An exposed β-strand edge beside a hydrophobic surface poses two chemical problems at once: its backbone needs hydrogen-bond partners in the proper register, and the neighbouring side chains need a nonpolar cover that fits. Such a site was presented here by the preprotein translocase subunit SecB from Eubacteriales, and the binder was an 80-residue miniprotein. All the structures and binding outcomes described here were computed predictions, and none was measured.

The target sequence: MDNIESVLVLKKLVFDNISFNRIDFKSDKDITFNFEIQYGKNKSVENENSDAYRVTLKSTGCKEGEYTISISISGFFSFKIDEEIPEEVKEALISKNAVTILMPYLRSQISLLTAQPGVDSVVLPPLNINKLLEEQ

The starting binder: GRRYRVRVLKSNLSEIALAIFINGDLWALVNGRVSLQLIISPPEEDEDGNLVYRIRIIIRNKDTGEEEEIEIEVIVEDDQ

In silico complex, binder last:
């Protein structure tokens, strides 16, 4: 019914951590990336009468014996009409919206870190798998 | 430029998760109780010279440790 973006306000978006650590210069191992999301609730910095939600999207990457990557990005959200929405529903709305907003930034940083000399480029799956399957 | 083709090789996703995957965005599966792991094999070259990546996608329930997996093949075509 209502558009998720019509009830949410993105207040702030920041990278918490961006790191790359090289262990050695060559490996023939798989590249593994893990992705997870965390939620937190705090009082609003601008309005202590309303709540602010911090959503953190984290990724760790590893090519065994060669390098590790760690990236964390946070978005700070609030609701326009806070008291009408059950807390469980708020978390669901925020998580769906936050992934859509945060993931492109995270993927861009992964691309930047793996574009440097001495690192083979990384292929991440497309966001819209259903479009590709329809090409059958 | 580059073009991508994706083919599903295996899936043990639940009916609901598979429907989301097919009709939605892969990343929509990430939430507070589920973590996502991508395991990307080194590329191989097919008969036409395209790079082929095999990617295992593992969806892990952080509370129970239960995992669901889909394996895809991503074919990268260079049109130059």
């Amino acid at each position: 019914m209502d558009n998720i973006e019509s009830v949410l306000v993105l207040k702030k978006l920041v990278f918490d951590n961006i790191s790359f650590n090289r262990i050695d210069f060559k490996s023939d191992k798989d590249i593994t990336f893990n992705f997870e999301i965390q939620y937190g609730k705090n009082k609003s910095v601008e309005n202590e009468n309303s709540d602010a939600y911090r959503v953190t999207l984290k990724s760790t990457g590893c090519k065994e014996g060669e390098y590790t990557i760690s990236i964390s990005i946070s978005g700070f959200f609030s609701f326009k009409i806070d008291e009408e929405i059950p807390e469980e529903v708020k978390e669901a709305l925020i998580s769906k919206n936050a992934v859509t907003i945060l993931m492109p930034y995270l993927r861009s940083q992964i691309s930047l870190l793996t574009a440097q000399p001495g690192v083979d480029s990384v292929v991440l799956p497309p966001l819209n798998i259903n479009k590709l399957l329809e090409e059958q | 430029g580059r073009r991508y083709r994706v083919r599903v090789l295996k899936s043990n996703l639940s009916e609901i998760a598979l429907a989301i995957f097919i009709n939605g965005d892969l990343w929509a599966l990430v939430n507070g109780r589920v973590s996502l792991q991508l395991i990307i094999s080194p590329p191989e070259e097919d008969e036409d010279g395209n790079l082929v990546y095999r990617i295992r996608i593992i969806i892990r329930n952080k509370d129970t440790g239960e995992e669901e997996e889909i394996e895809i093949e991503v074919i990268v075509e260079d049109d130059q």

In the starting model, the binder's second strand paired with the target's edge, with binder L36, L38 and I40 making backbone hydrogen bonds to target F35, F33 and I31, respectively. Binder W27 reached from a loop to target F35, M103 and R107, while other binder residues lay along the target's C-terminal stretch from V123 to L132. Each variant was made from the best design so far, the parent, and compared with it.

The first variant combined L26N, L38N and I55L. Binder L26 and I55 had rested on target P125, L26 also sharing a backbone hydrogen bond with target L127, and L38 had paired with target F33 and leaned on F35. Predicted affinity decreased sharply. No reliable bound arrangement emerged. Turning two interface leucines into polar amides was the likeliest cause, although the three mutations could not be separated.

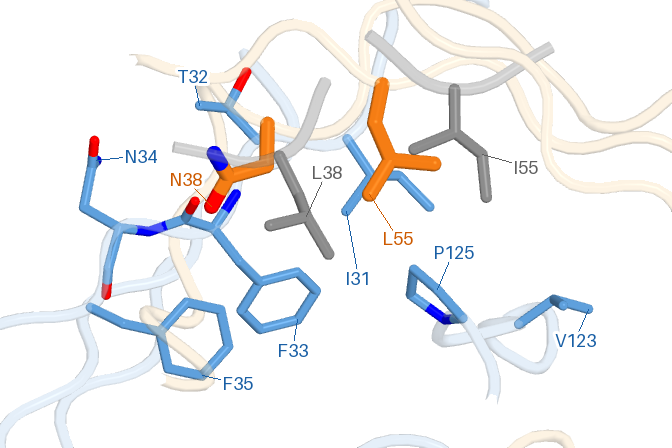
L38N and I55L laid onto the parent's pose near target F33, F35 and P125, with old side chains in gray, new ones in orange and target residues in blue. The close-ups each come from a single predicted structure, whose polar contacts are dashed; the text follows the consensus of the predictions, so the two can differ.

Next came I22F, L36E and Q37Y. Binder I22, in the helix, had grazed target N130; on the pairing strand, L36 had bonded to target F35, and Q37 had lain against target T32 and hydrogen-bonded to N34. The decrease in predicted affinity was large, and the binder could not be placed with confidence. A carboxylate beside an aromatic ring and the loss of the glutamine's amide may both have contributed.

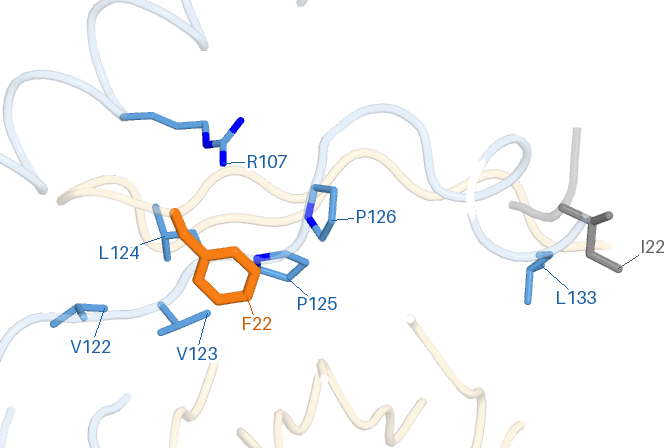
I22F superimposed on the parent's pose, with target R107, V122 to P126 and L133.

F21S, D25S and I40L altered binder residues that had, respectively, covered target I129, brushed L127 and paired with I31. Predicted affinity decreased. The binder shifted, and although L40 kept the backbone bond, neither serine found a lasting partner. Lost hydrophobic bulk at position 21 was a plausible explanation.

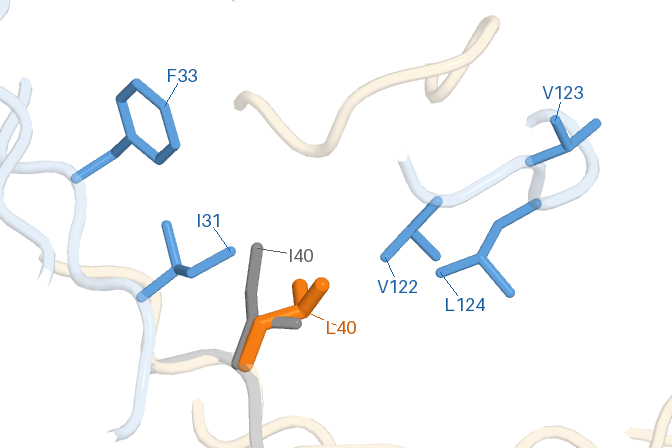
I40L among target I31, F33 and V122 to L124.

L36F was tried alone, at the leucine whose backbone paired with target F35. It decreased predicted affinity. The phenylalanine retained that bond and packed against target F35, but the binder moved, gaining contacts with target E36 and Q136 while its W27 parted from target R107. The larger ring probably fitted only at the expense of the surrounding interface.

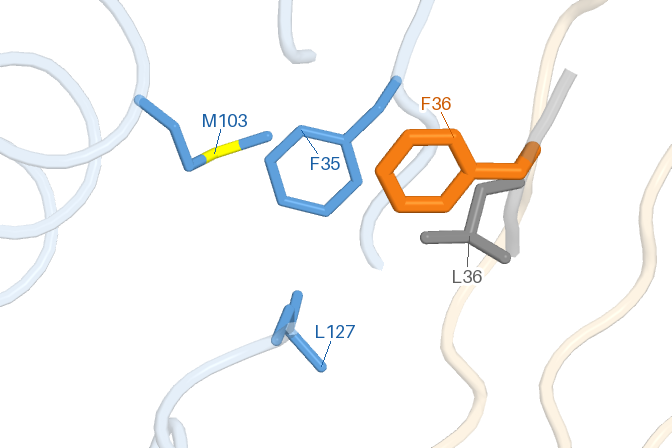
L36F with target F35, M103 and L127.

The same leucine was mutated in L36Y, together with Y53M in the binder's fourth strand, where the tyrosine had touched target V123. Here predicted affinity decreased steeply, leaving no dependable model of the complex. This was consistent with a poor fit for rings at position 36, though removing Y53 may have added to the cost.

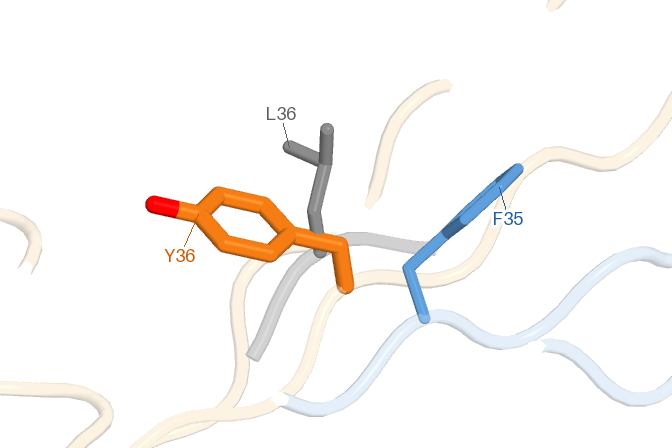
L36Y beside target F35.

P42G replaced a binder loop proline that had only skimmed target D28, K29 and D30. Predicted affinity was essentially unchanged. The glycine held no stable contact, and the binder settled differently: its V8, S41 and I70 reached target Q136, D30 and L133, while its L38 left target F35. These changes may have offset one another, and the parent was retained.

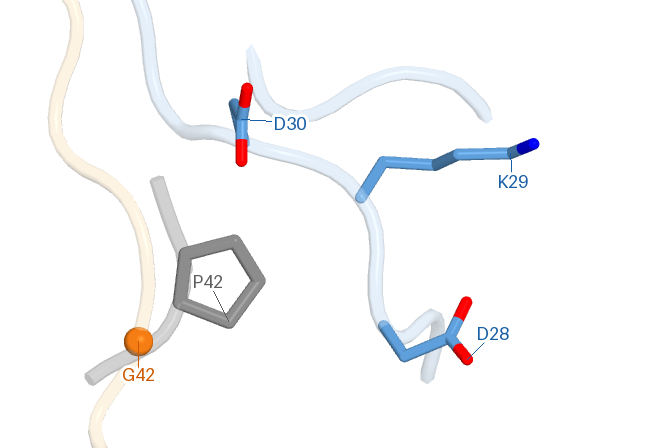
P42G next to target D28, K29 and D30.

Q37G removed the binder side chain that had lain across target T32 and N34 and hydrogen-bonded to the latter. A decrease in predicted affinity followed. In the shifted complex, the glycine made only glancing contact with target F33 and N34. The glutamine apparently reinforced the strand pairing, and glycine's flexibility may also have loosened the strand itself.

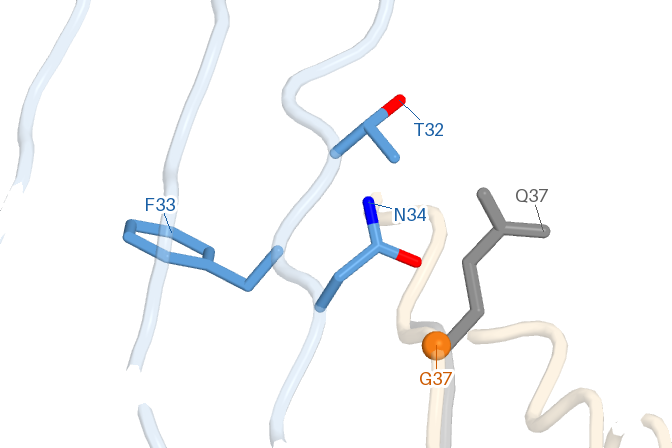
Q37G opposite target T32, F33 and N34.

Another variant carried Y4F, S35A and K62G. Binder Y4 had lightly touched target V123 and L132, S35 had been at the fringe of target F35 and E36, and K62 had formed a salt bridge with that glutamate. Together the mutations decreased predicted affinity. The binder repositioned, with F4 on target P125 and P126, A35 still marginal and G62 out of steady contact. The missing salt bridge was the natural suspect, but it was not tested alone.

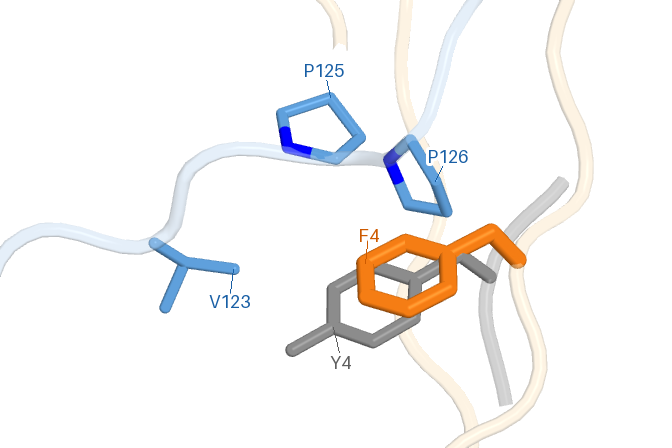
Y4F with target V123, P125 and P126.

I22R changed only the helix residue that had grazed target N130. Predicted affinity increased, and this variant became the parent. The arginine itself still scarcely reached N130, so its own contacts did not explain the gain. Elsewhere, binder V8 met target Q136, binder L26 met target I129, and binder W27 hydrogen-bonded to the backbone of target P125, which suggested an indirect effect on how the binder sat.

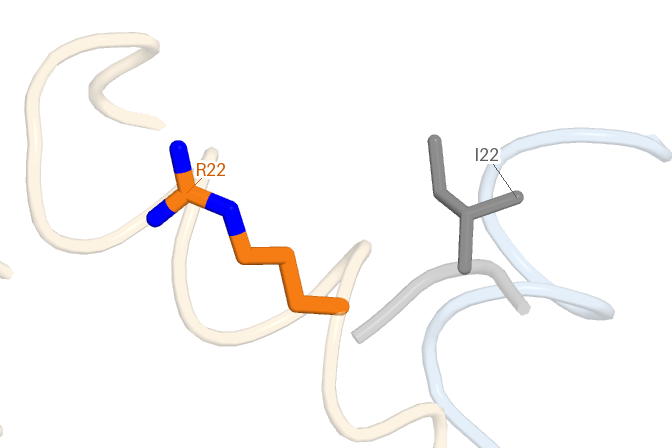
I22R with the old binder laid onto the new pose and no target residue near enough to draw.

L26E put a charge on the binder loop residue that now lay against target I129 and bonded to the backbone of L127. Predicted affinity decreased. The glutamate gave up both contacts for a salt bridge with target R107, and binder Y53 lost its hydrogen bonds to target S121. The new ion pair presumably could not repay the lost packing and the cost of desolvating a carboxylate.

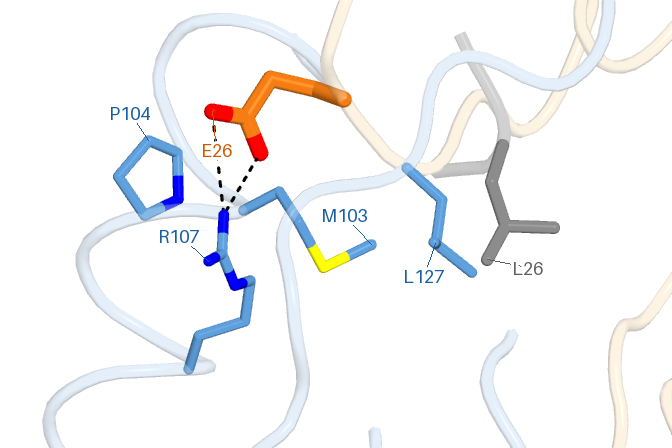
L26E near target M103, R107 and L127, with the old binder laid onto the new pose.

In the binder's first strand, R7Y replaced an arginine that had made only passing contact with target Q136. It produced a large decrease in predicted affinity, and the binding mode became uncertain. So slight a contact could not account for this; the arginine may have mattered to the binder's own fold.

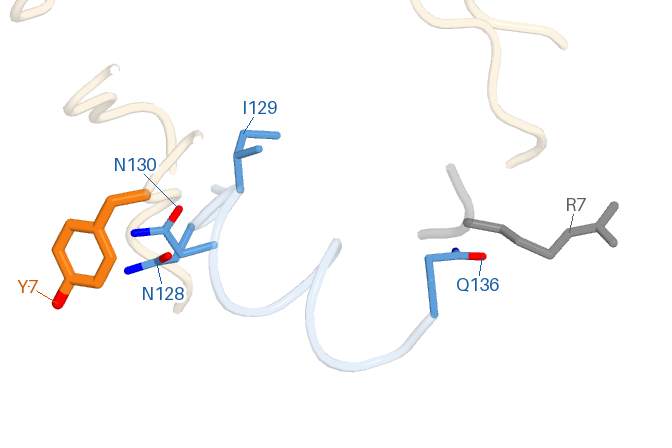
R7Y placed on the parent's pose, with target N128, I129, N130 and Q136.

R7N, V30Y and Y53N revisited that arginine along with two other positions. Binder V30 had nestled among target F35, E36, I37 and M103, and binder Y53 had touched target V123 and hydrogen-bonded to S121. Again predicted affinity decreased greatly, with no convincing placement of the binder. Tyrosine may have been too large for the valine's niche, but either asparagine could also have been responsible.

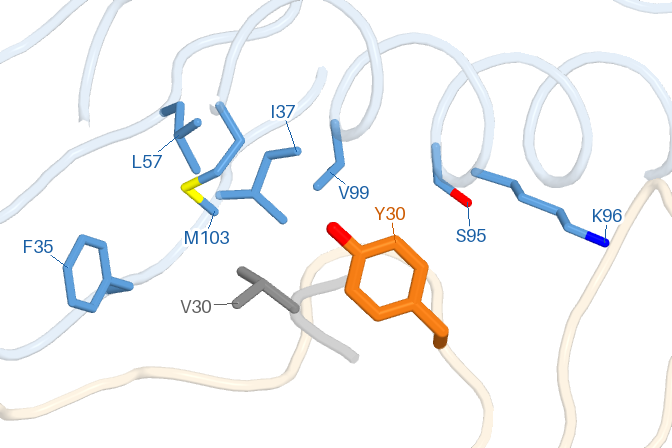
V30Y overlaid on the parent's pose among target F35, I37, L57, V99 and M103.

L36N was paired with L51T. In this parent, binder L36 both bonded to and packed against target F35, whereas L51 hardly reached target S121. Predicted affinity decreased markedly. N36 kept the backbone bond but lost the packing, T51 had no persistent contact, and the salt bridge from binder K62 to target E36 disappeared. Backbone pairing at position 36 thus seemed insufficient without a suitable nonpolar side chain, though L51T may have played a part.

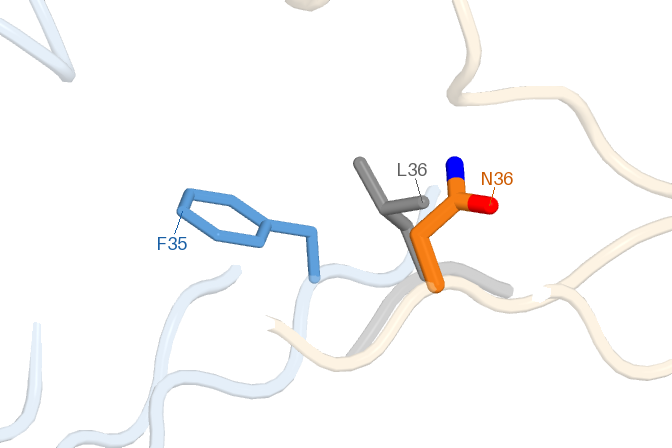
L36N beside target F35.

V30L and I39T changed the binder valine lodged against target F35, E36, I37 and M103 and the strand isoleucine resting on target D30. The pair increased predicted affinity and was carried forward. L30 held the same partners except M103, while T39 stayed on target D30 and added a hydrogen bond to T32. Binder K62 also bonded to the backbone of target I37, although contacts with target V123, I129 and Q136 were shed. Threonine plausibly suited its polar neighbours while preserving a strand-favouring β-branch, and leucine may have filled its niche better; either could have supplied the gain.

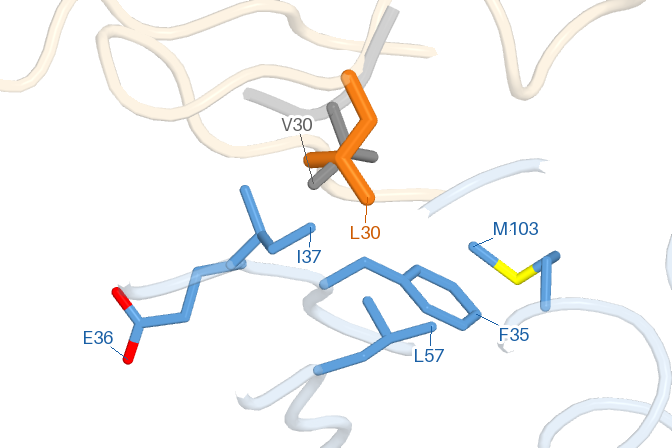
V30L with target F35, E36, I37, L57 and M103.

I40M altered the binder residue paired with target I31. Predicted affinity stayed about level, and the mutation was not kept. The backbone bond survived, binder W27 and P42 picked up target L124 and D28, and binder L38 slipped off target F35. Position 40 appeared to contribute mainly through its backbone, as the bond had also persisted with leucine.

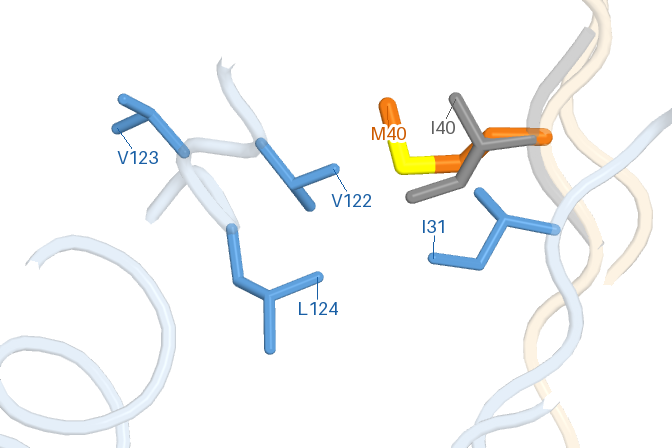
I40M near target I31 and V122 to L124.

V6L and R22E were then made together. Binder V6 had contacted target I129 and L132, with a backbone hydrogen bond to Q136, and binder R22 by now lay against target N130 and bonded to it through the backbone. There was no appreciable change in predicted affinity, so the parent stood. Both new residues touched the target only faintly, and binder L26 lost its bond to target L127. Tolerance of a charge reversal argued against the arginine's charge being essential.

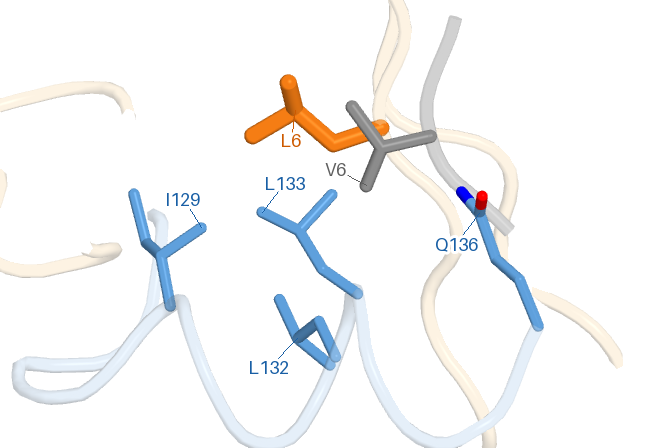
V6L with target I129, L132, L133 and Q136.

R22L exchanged the same arginine, beside target N130, for a nonpolar residue. Predicted affinity held steady, and the arginine was retained. Leucine preserved the backbone bond to N130, and binder W27 gained contact with target L127. The earlier benefit of I22R may therefore have come from removing a β-branched isoleucine from a helix.

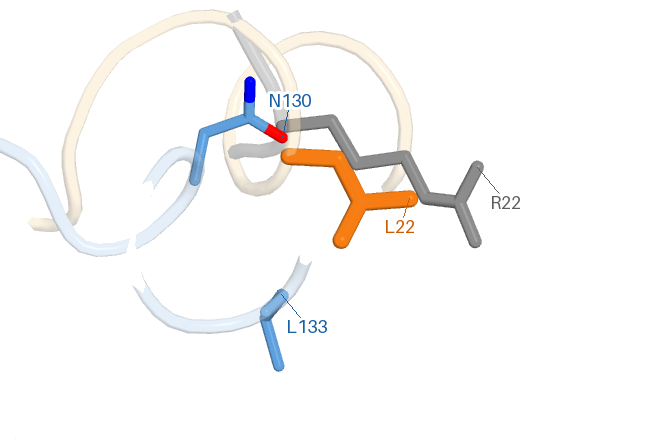
R22L near target N130 and L133.

D25V, L30K and L38F came as a set. Binder D25 had lain against target L127, binder L30 against target F35, E36 and I37, and binder L38 against F35 while pairing with F33. Predicted affinity decreased severely, and no trustworthy complex was obtained. A charge in the largely nonpolar niche at position 30, or a rigid ring crowding position 38, could each have explained it.

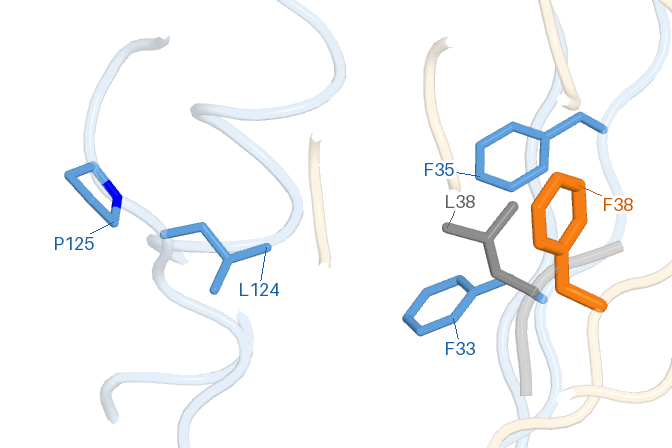
L38F set onto the parent's pose, with target F33, F35, L124 and P125.

F21L, G32P and L38M changed the binder phenylalanine on target I129, a loop glycine that had skirted target I37 and Y39, and the same strand leucine at target F33 and F35. Predicted affinity increased, and all three were kept. M38 maintained the bond to target F33 but packed against P125 instead of F35, which binder L36 now contacted. L21 and P32 only brushed the target, and binder L26 and K62 lost their hydrogen bonds to target L127 and I37, while L30 left target E36. Flexible methionine may have fitted the space better, or proline may have stiffened the loop, but no mutation could be credited alone.

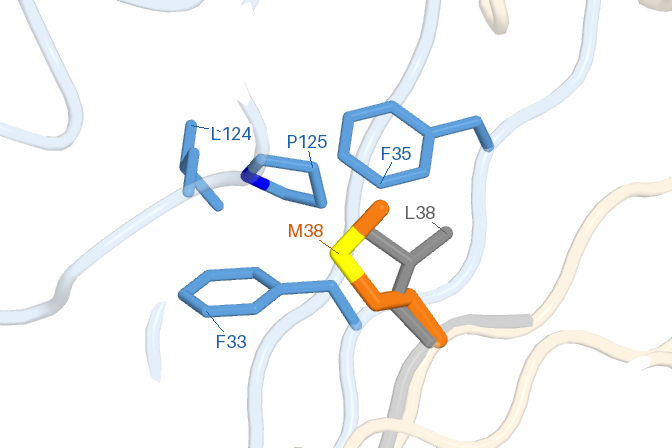
L38M among target F33, F35, L124 and P125.

That variant was the best overall. It carried F21L, I22R, V30L, G32P, L38M and I39T, and its predicted affinity was far above that of the starting binder, with a confidently modelled interface.

The final binder: GRRYRVRVLKSNLSEIALAILRNGDLWALLNPRVSLQMTISPPEEDEDGNLVYRIRIIIRNKDTGEEEEIEIEVIVEDDQ

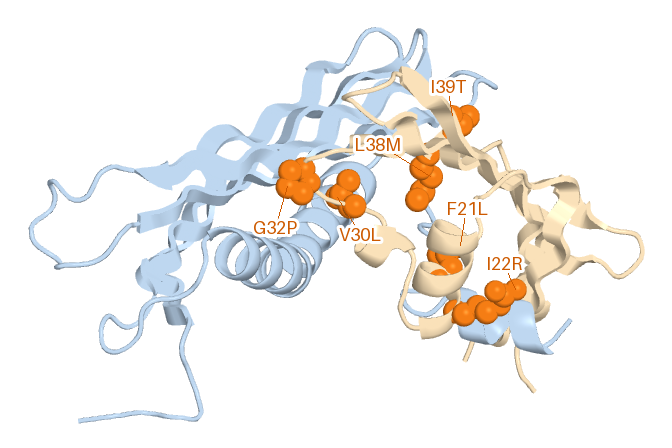
The whole final complex, with the target in pale blue, the binder in pale orange and side chains that differ from the start as orange spheres.

Overall, the predictions favoured a binder that paired its backbone at positions 36, 38 and 40 with target F35, F33 and I31 and matched its side chains to each face of that strand. On the nonpolar face, this meant leucine at 36 and methionine or leucine at 38, supported by an aliphatic residue at 30 and by W27, never mutated, against target F35, M103 and R107. On the polar face, binder Q37 and T39 hydrogen-bonded to target N34 and T32, and binder K62 formed a salt bridge with target E36. Binder Y4, V6, Y53 and I55 supplied hydrophobic cover for target V123, P125 and L132, while positions 22, 40 and 42 allowed some latitude.

The clearest things to avoid, each of which decreased predicted affinity on its own, were phenylalanine at binder position 36, glycine at 37, glutamate at 26 and tyrosine at 7. With less certainty, because the mutations came in groups, the predictions also disfavoured removing Y53 or K62 and placing polar, charged or aromatic side chains at the aliphatic positions 30, 36 and 38.